Scientist: The target is a YokE-like PH domain-containing protein from Furfurilactobacillus rossiae, possibly just one domain of it: MNKMASSIQEIVNFKVAHGYSNKPNNFVQVMSLHDYHNLWITWLAILGTKNNIICFEDQGLVLIPSTFSGKIIGEPKLIPINQILGVEFKRRISTTLIHFSGENTGIDFVASNFTAVIPWQKSNLLHLGGNK

The starting binder is a nanobody, numbered sequentially along its chain: QVQLVESGGGLAKPGGSLRLSCVATGTIYYIDTMGWYRQAPGKDRELVAEIARGGITNYADSVKGRFTISRDDAKNAVYLQMSDLKSEDTAVYYCNIRAIVKVGGDFDEDDYWGQGTRVTVSS

The two are predicted to dock like this:
Amino acid sequence: MNKMASSIQEIVNFKVAHGYSNKPNNFVQVMSLHDYHNLWITWLAILGTKNNIICFEDQGLVLIPSTFSGKIIGEPKLIPINQILGVEFKRRISTTLIHFSGENTGIDFVASNFTAVIPWQKSNLLHLGGNK
Amino acid sequence: QVQLVESGGGLAKPGGSLRLSCVATGTIYYIDTMGWYRQAPGKDRELVAEIARGGITNYADSVKGRFTISRDDAKNAVYLQMSDLKSEDTAVYYCNIRAIVKVGGDFDEDDYWGQGTRVTVSS
């Protein structure tokens, strides 16, 4: 029961309630790969949790604190689009690595390519990566 | 450097039990899948059991109901509880993980294998 992700509709409703899009396929569950013990980096100071649902919005990158299984557990944070210089997706056999670059900063995420407890993960990750 | 250390193999009688352990050490940022493979003499290496992050398991048909895989992410460890052992379970058992490490300064996914632990089941 607690192991299932928030539904697409729950996430869409949450995004719209916070002034973001109603897109049903612009988000994936990720874990950050940085060591938080020594972090005074602009973007990592915004992160409150290691696990997030990240949403690709016109305003920028929206981070919704989540459980490992993709349930919403907190208020969204925004990295504004004007601070993002680039995004790279590197798909591997079982994971996709996602790198965001900014001025003097960067953040790395890992997303599982599929998991039964997050039904939307596989298709959304393929949609966001744009290709294979 | 990532190293996998297996333990718990040895000799068993038919119907007996063994518990294999595998601990991953080194700088590992994320472990996605952990598993056990085995190779009997003259045969190809085959999957025995695997467990994904989040707990979803997959077992070879030949071991379903007799073997149980589990993982402990705090210790970077995977375990195989083997019960009701049969002579056909005799093999070298290899631990495998699929993990994110740094390769040349960049994060990347890679497979890691243990050196193997021998299990012998004989009457």

Where does it sit?

Colleague: On target strand residues including Met31, Lys90, Thr95, Leu97 and Val110, and on nearby loops, including Arg92 to Ser94. CDR1 and CDR3 make most of the contacts. All structures and effects here come from computation, not experiment.

Scientist: What does F107I do in CDR3?

Colleague: The variant is predicted to bind much more weakly. Binder Phe107 packs against the target's Leu33 and Asp108, and its backbone hydrogen-bonds to target Lys90. With isoleucine there is no reliable pose, perhaps because a branched side chain cannot replace the flat ring.

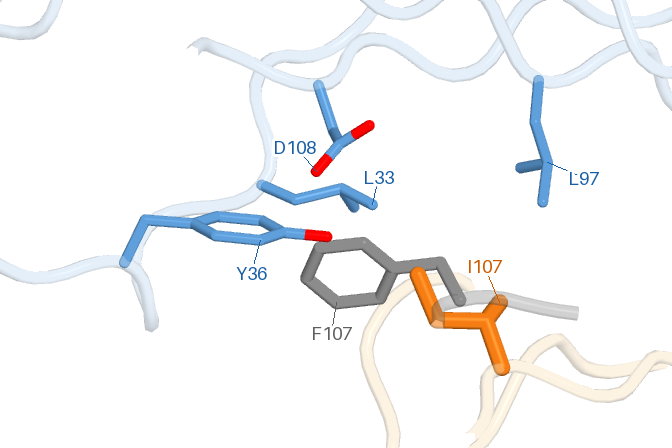
F107I near target Leu33, Leu97 and Asp108, with the old side chain gray, the new one orange and target residues blue. Only one of the repeated predictions is pictured each time, with dashes for its possible hydrogen bonds; the text counts only contacts that most of the models share.

Scientist: And Y30F, G54P, I56V and D108N together?

Colleague: The modelled interaction gets much weaker. In the baseline, our best design so far, binder Tyr30 hydrogen-bonds to target Ser112, and binder Asp108 forms a salt bridge with target Arg92. The mutations remove that hydroxyl and charge while altering CDR2. No dependable pose remains, and blame can't be assigned.

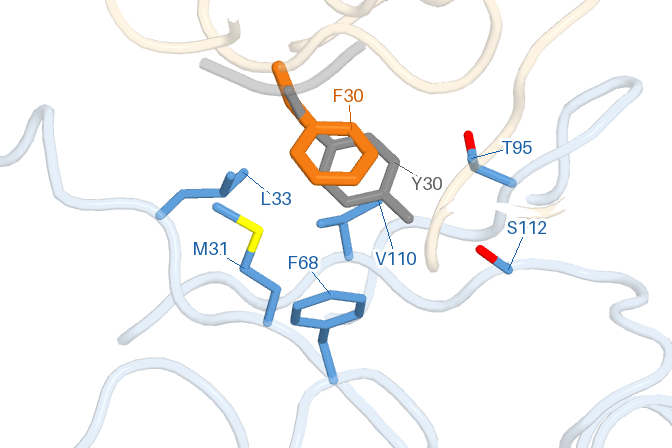
Y30F near target Met31, Thr95, Val110 and Ser112.

Scientist: What about R53E, R98K, I100V and D108K?

Colleague: Predicted binding is far weaker, and the nanobody's placement becomes uncertain. Binder Arg98 normally lies against target Ile93 and Ser94, and Ile100 against Leu33, Leu97 and Val110. Putting lysine opposite target Arg92 could be costly, but this variant doesn't isolate it.

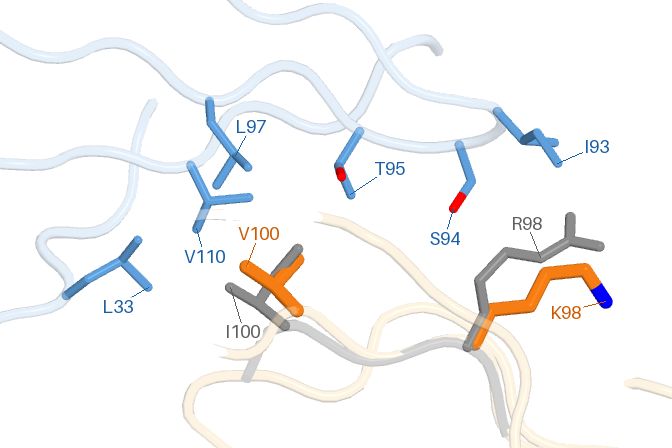
I100V and R98K overlaid on the baseline pose, near target Ile93, Ser94, Leu97 and Val110.

Scientist: Suppose Y30F comes alone?

Colleague: The modelled interaction is essentially unchanged, so the baseline stays. Phenylalanine loses the hydrogen bond to target Ser112 but still packs against Met31, Thr95 and Val110. The ring seems to matter more than the hydroxyl.

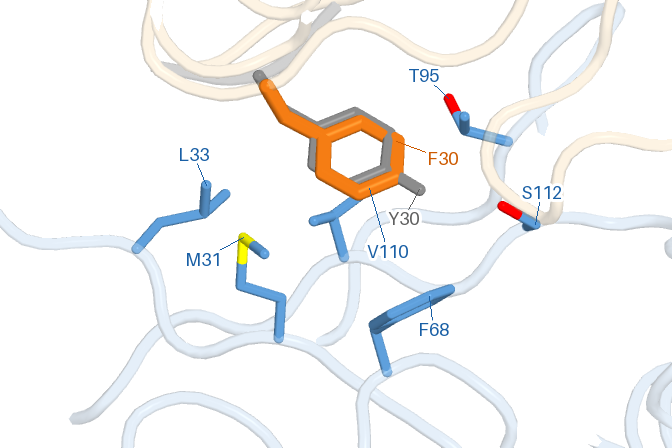
Y30F beside target Met31, Thr95, Val110 and Ser112.

Scientist: How do Y30Q, I56Y, F107V and E109Q fare?

Colleague: That variant is expected to bind far more weakly, with no trustworthy pose. It removes the rings at binder positions 30 and 107, enlarges the residue against target Ala116, and neutralizes Glu109, which hydrogen-bonds to the target backbone from Ile93 to Thr95. Any of these could contribute.

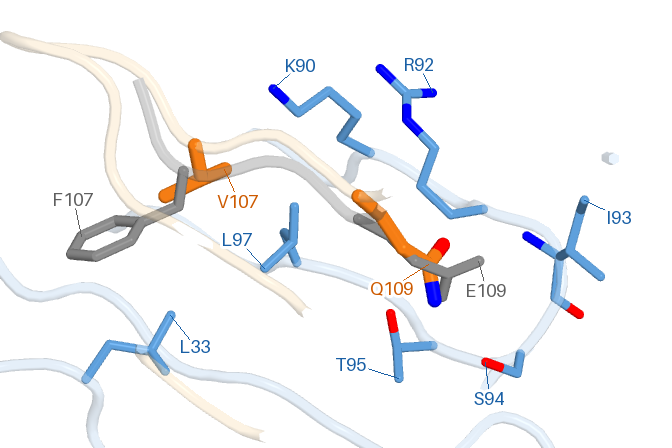
E109Q and F107V overlaid on the baseline pose, near target Leu33 and Arg92 to Thr95.

Scientist: And Y29I, D32S, I56L and F107M?

Colleague: The computed interaction gets much weaker, with no settled arrangement. Binder Tyr29 only grazes target Leu33, but Asp32 hydrogen-bonds to target Ser94 and Ser112, which a shorter serine may not reach. Phe107 is also replaced, so the causes are entangled.

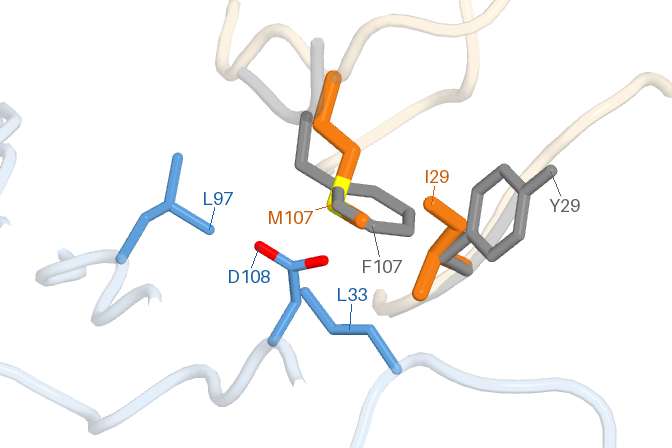
F107M and Y29I overlaid on the baseline pose, near target Leu33, Leu97 and Asp108.

Scientist: What happens with E109D?

Colleague: It is predicted to bind much more weakly. Binder Glu109 hydrogen-bonds to the backbone of target Ile93, Ser94 and Thr95, and to the serine and threonine hydroxyls. Aspartate keeps the charge but yields no convincing pose. Being one carbon shorter, it probably cannot reach that network.

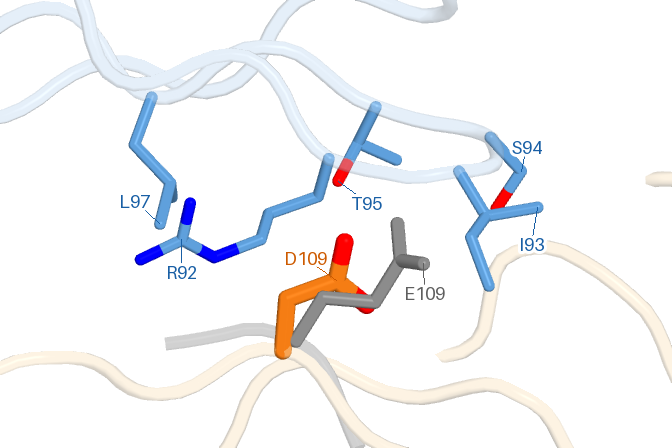
E109D overlaid on the baseline pose, near target Arg92, Ile93, Ser94 and Thr95.

Scientist: And D106E, also in CDR3?

Colleague: The modelled interaction gets stronger, and this variant becomes the baseline. Neither aspartate nor glutamate touches the target consistently here, so the contacts don't explain the gain.

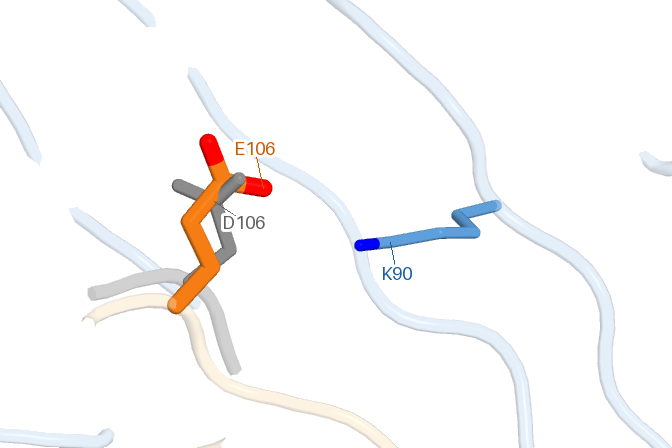
D106E with target Lys90.

Scientist: With Glu106 in place, what does D108K do?

Colleague: Predicted binding becomes far weaker. The salt bridge to target Arg92 disappears, and the lysine finds no lasting partner. Binder Phe107 loses its backbone hydrogen bond to target Lys90, and Glu109 its bond to the Ile93 backbone. Binder Asp32 stops packing against target Ser94, though it and Glu109 gain hydrogen bonds to that serine relative to this baseline. Losing the charge pair plausibly unsettles its neighbors.

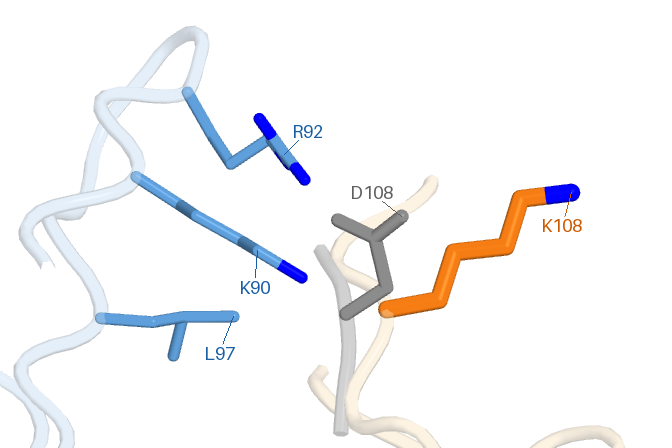
D108K near target Lys90, Arg92 and Leu97.

Scientist: How about I100V by itself?

Colleague: It is predicted to bind about as tightly, and isn't kept. The smaller valine still touches target Leu97 but no longer Val110, and binder Glu109 stops packing against target Ile93. Those contacts appear dispensable.

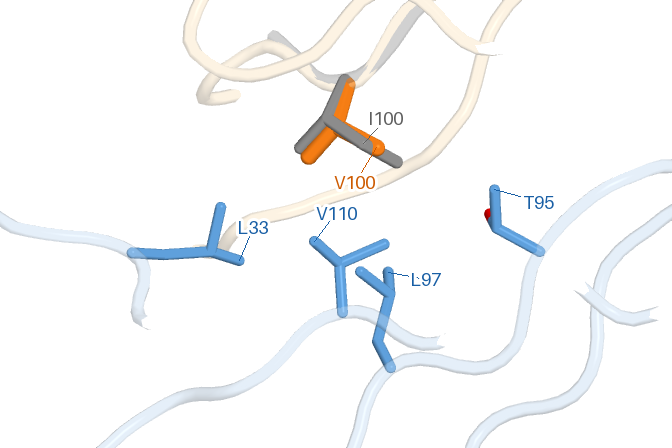
I100V near target Leu33, Leu97 and Val110.

Scientist: What does D108W give?

Colleague: A much weaker modelled interaction, without a reliable pose. Tryptophan is bulky and cannot form a salt bridge with target Arg92. As with lysine, the missing negative charge is a likely cause.

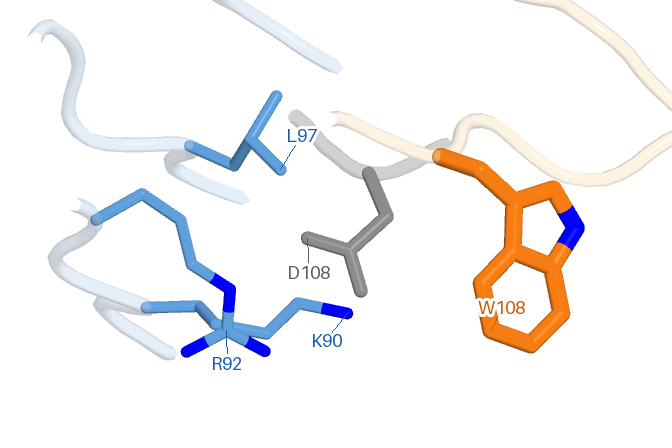
D108W overlaid on the baseline pose, near target Lys90, Arg92 and Leu97.

Scientist: And E109W?

Colleague: This variant is expected to bind far more weakly and has no well-defined placement. An indole cannot accept the hydrogen bonds that glutamate takes from target Ile93 to Thr95. Together with the aspartate result, this suggests the position needs both reach and a suitable polar tip.

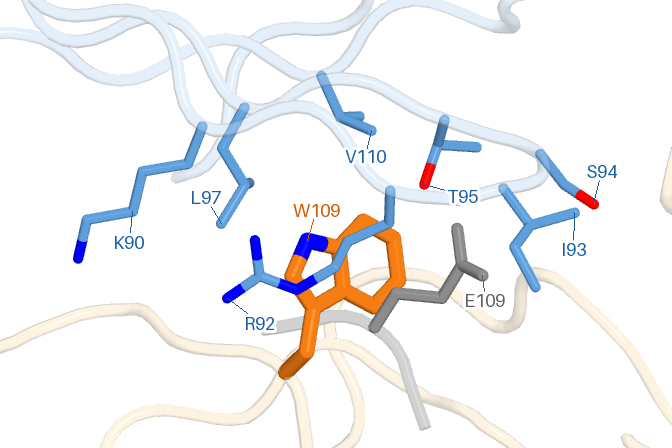
E109W near target Arg92, Ile93, Ser94 and Thr95.

Scientist: What about G54S in CDR2?

Colleague: The modelled interaction holds roughly steady, and the baseline keeps glycine. Binder Gly54 just brushes target Phe68, whereas serine rests against Val117. That contact brings no evident benefit.

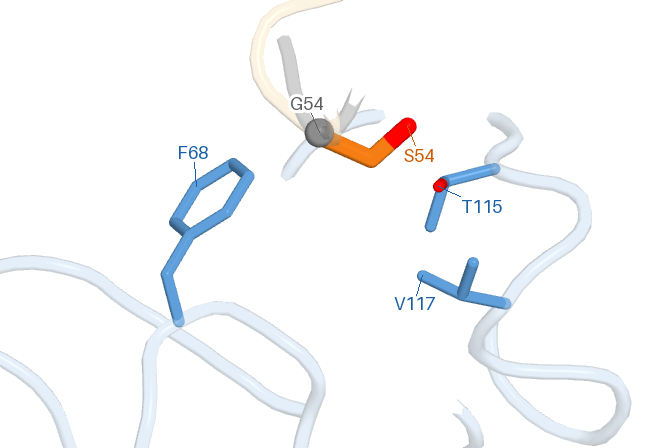
G54S near target Phe68, Thr115 and Val117.

Scientist: How do Y30K, K102R, F107N and D108E turn out?

Colleague: The variant is predicted to bind much more weakly, with no credible pose. Both rings give way to polar side chains, likely a poor match for target Met31 and Leu33. The other mutations keep their charges but reshape the binder's salt bridge partners: Lys102 for target Asp35, and Asp108 for target Arg92. Their separate effects are unknown.

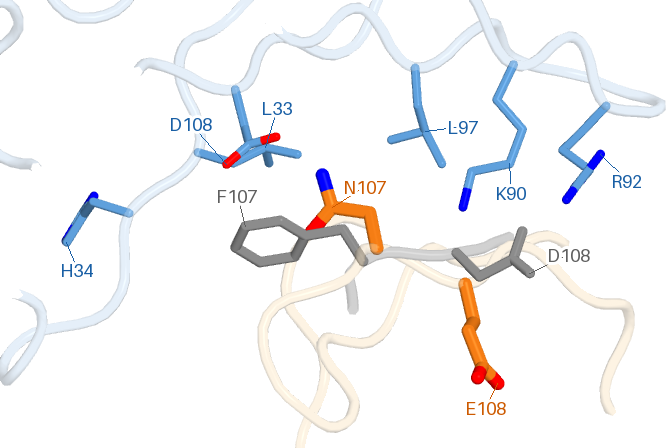
F107N and D108E overlaid on the baseline pose, near target Leu33, His34, Lys90 and Arg92.

Scientist: And Y30F, A52F, I56G and I100V?

Colleague: The modelled interaction gets stronger, and all four are carried forward. Binder Phe30 keeps the ring's packing and Val100 still meets target Leu97. Position 52 makes no persistent contact before or after, while Gly56 gives up touching target Ala116. The backbone of binder Arg53 gains a hydrogen bond to target Thr115. Since Y30F and I100V were each neutral alone, CDR2 may be settling differently, but no single mutation can take credit.

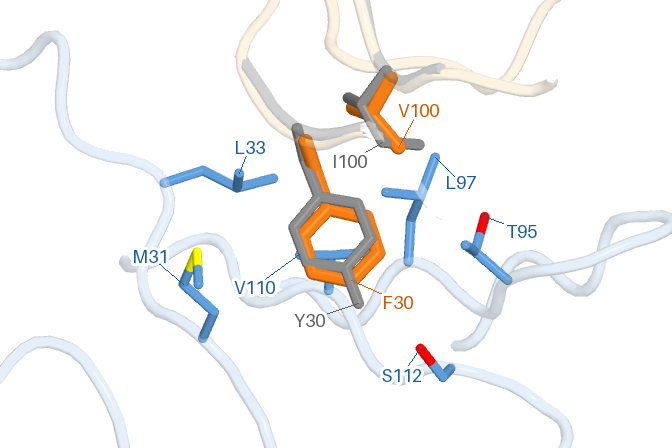
Y30F and I100V near target Met31, Thr95, Leu97 and Val110.

Scientist: Which design comes out best overall?

Colleague: That one, carrying Y30F, A52F, I56G, I100V and D106E. It has a confidently modelled interface and is predicted to bind much more tightly than the starting nanobody: QVQLVESGGGLAKPGGSLRLSCVATGTIYFIDTMGWYRQAPGKDRELVAEIFRGGGTNYADSVKGRFTISRDDAKNAVYLQMSDLKSEDTAVYYCNIRAVVKVGGEFDEDDYWGQGTRVTVSS

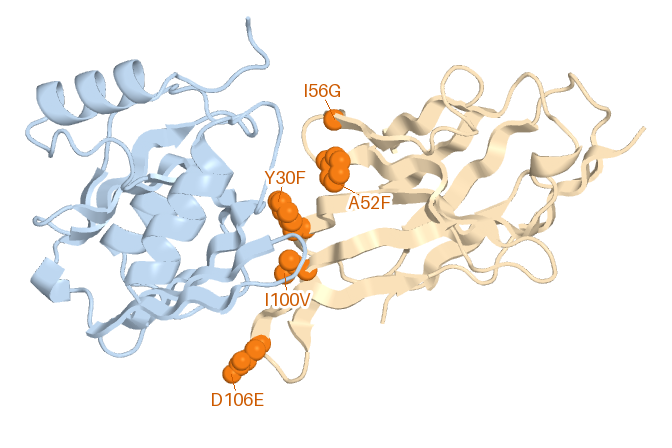
The final complex, with the target pale blue, the binder pale orange and side chains that differ from the start as orange spheres.

Scientist: So what does this target want from a binder?

Colleague: The predictions favor preserving the CDR3 core: Phe107 against target Leu33, a negative charge at 108 facing target Arg92, and glutamate at 109 reaching the backbone from Ile93 to Thr95. Binder position 30 suits an aromatic ring, with or without a hydroxyl, and 100 accepts isoleucine or valine against target Leu97.

Binder Asp32, Arg98 and Lys102 also contact the target, though none is tested alone. Glu106 and the combination containing Phe52 and Gly56 are favored despite those residues making no steady contact. The predictions argue against swapping the ring at 107 for a branched side chain, putting lysine or tryptophan at 108, and either shortening Glu109 or replacing it with a bulky ring.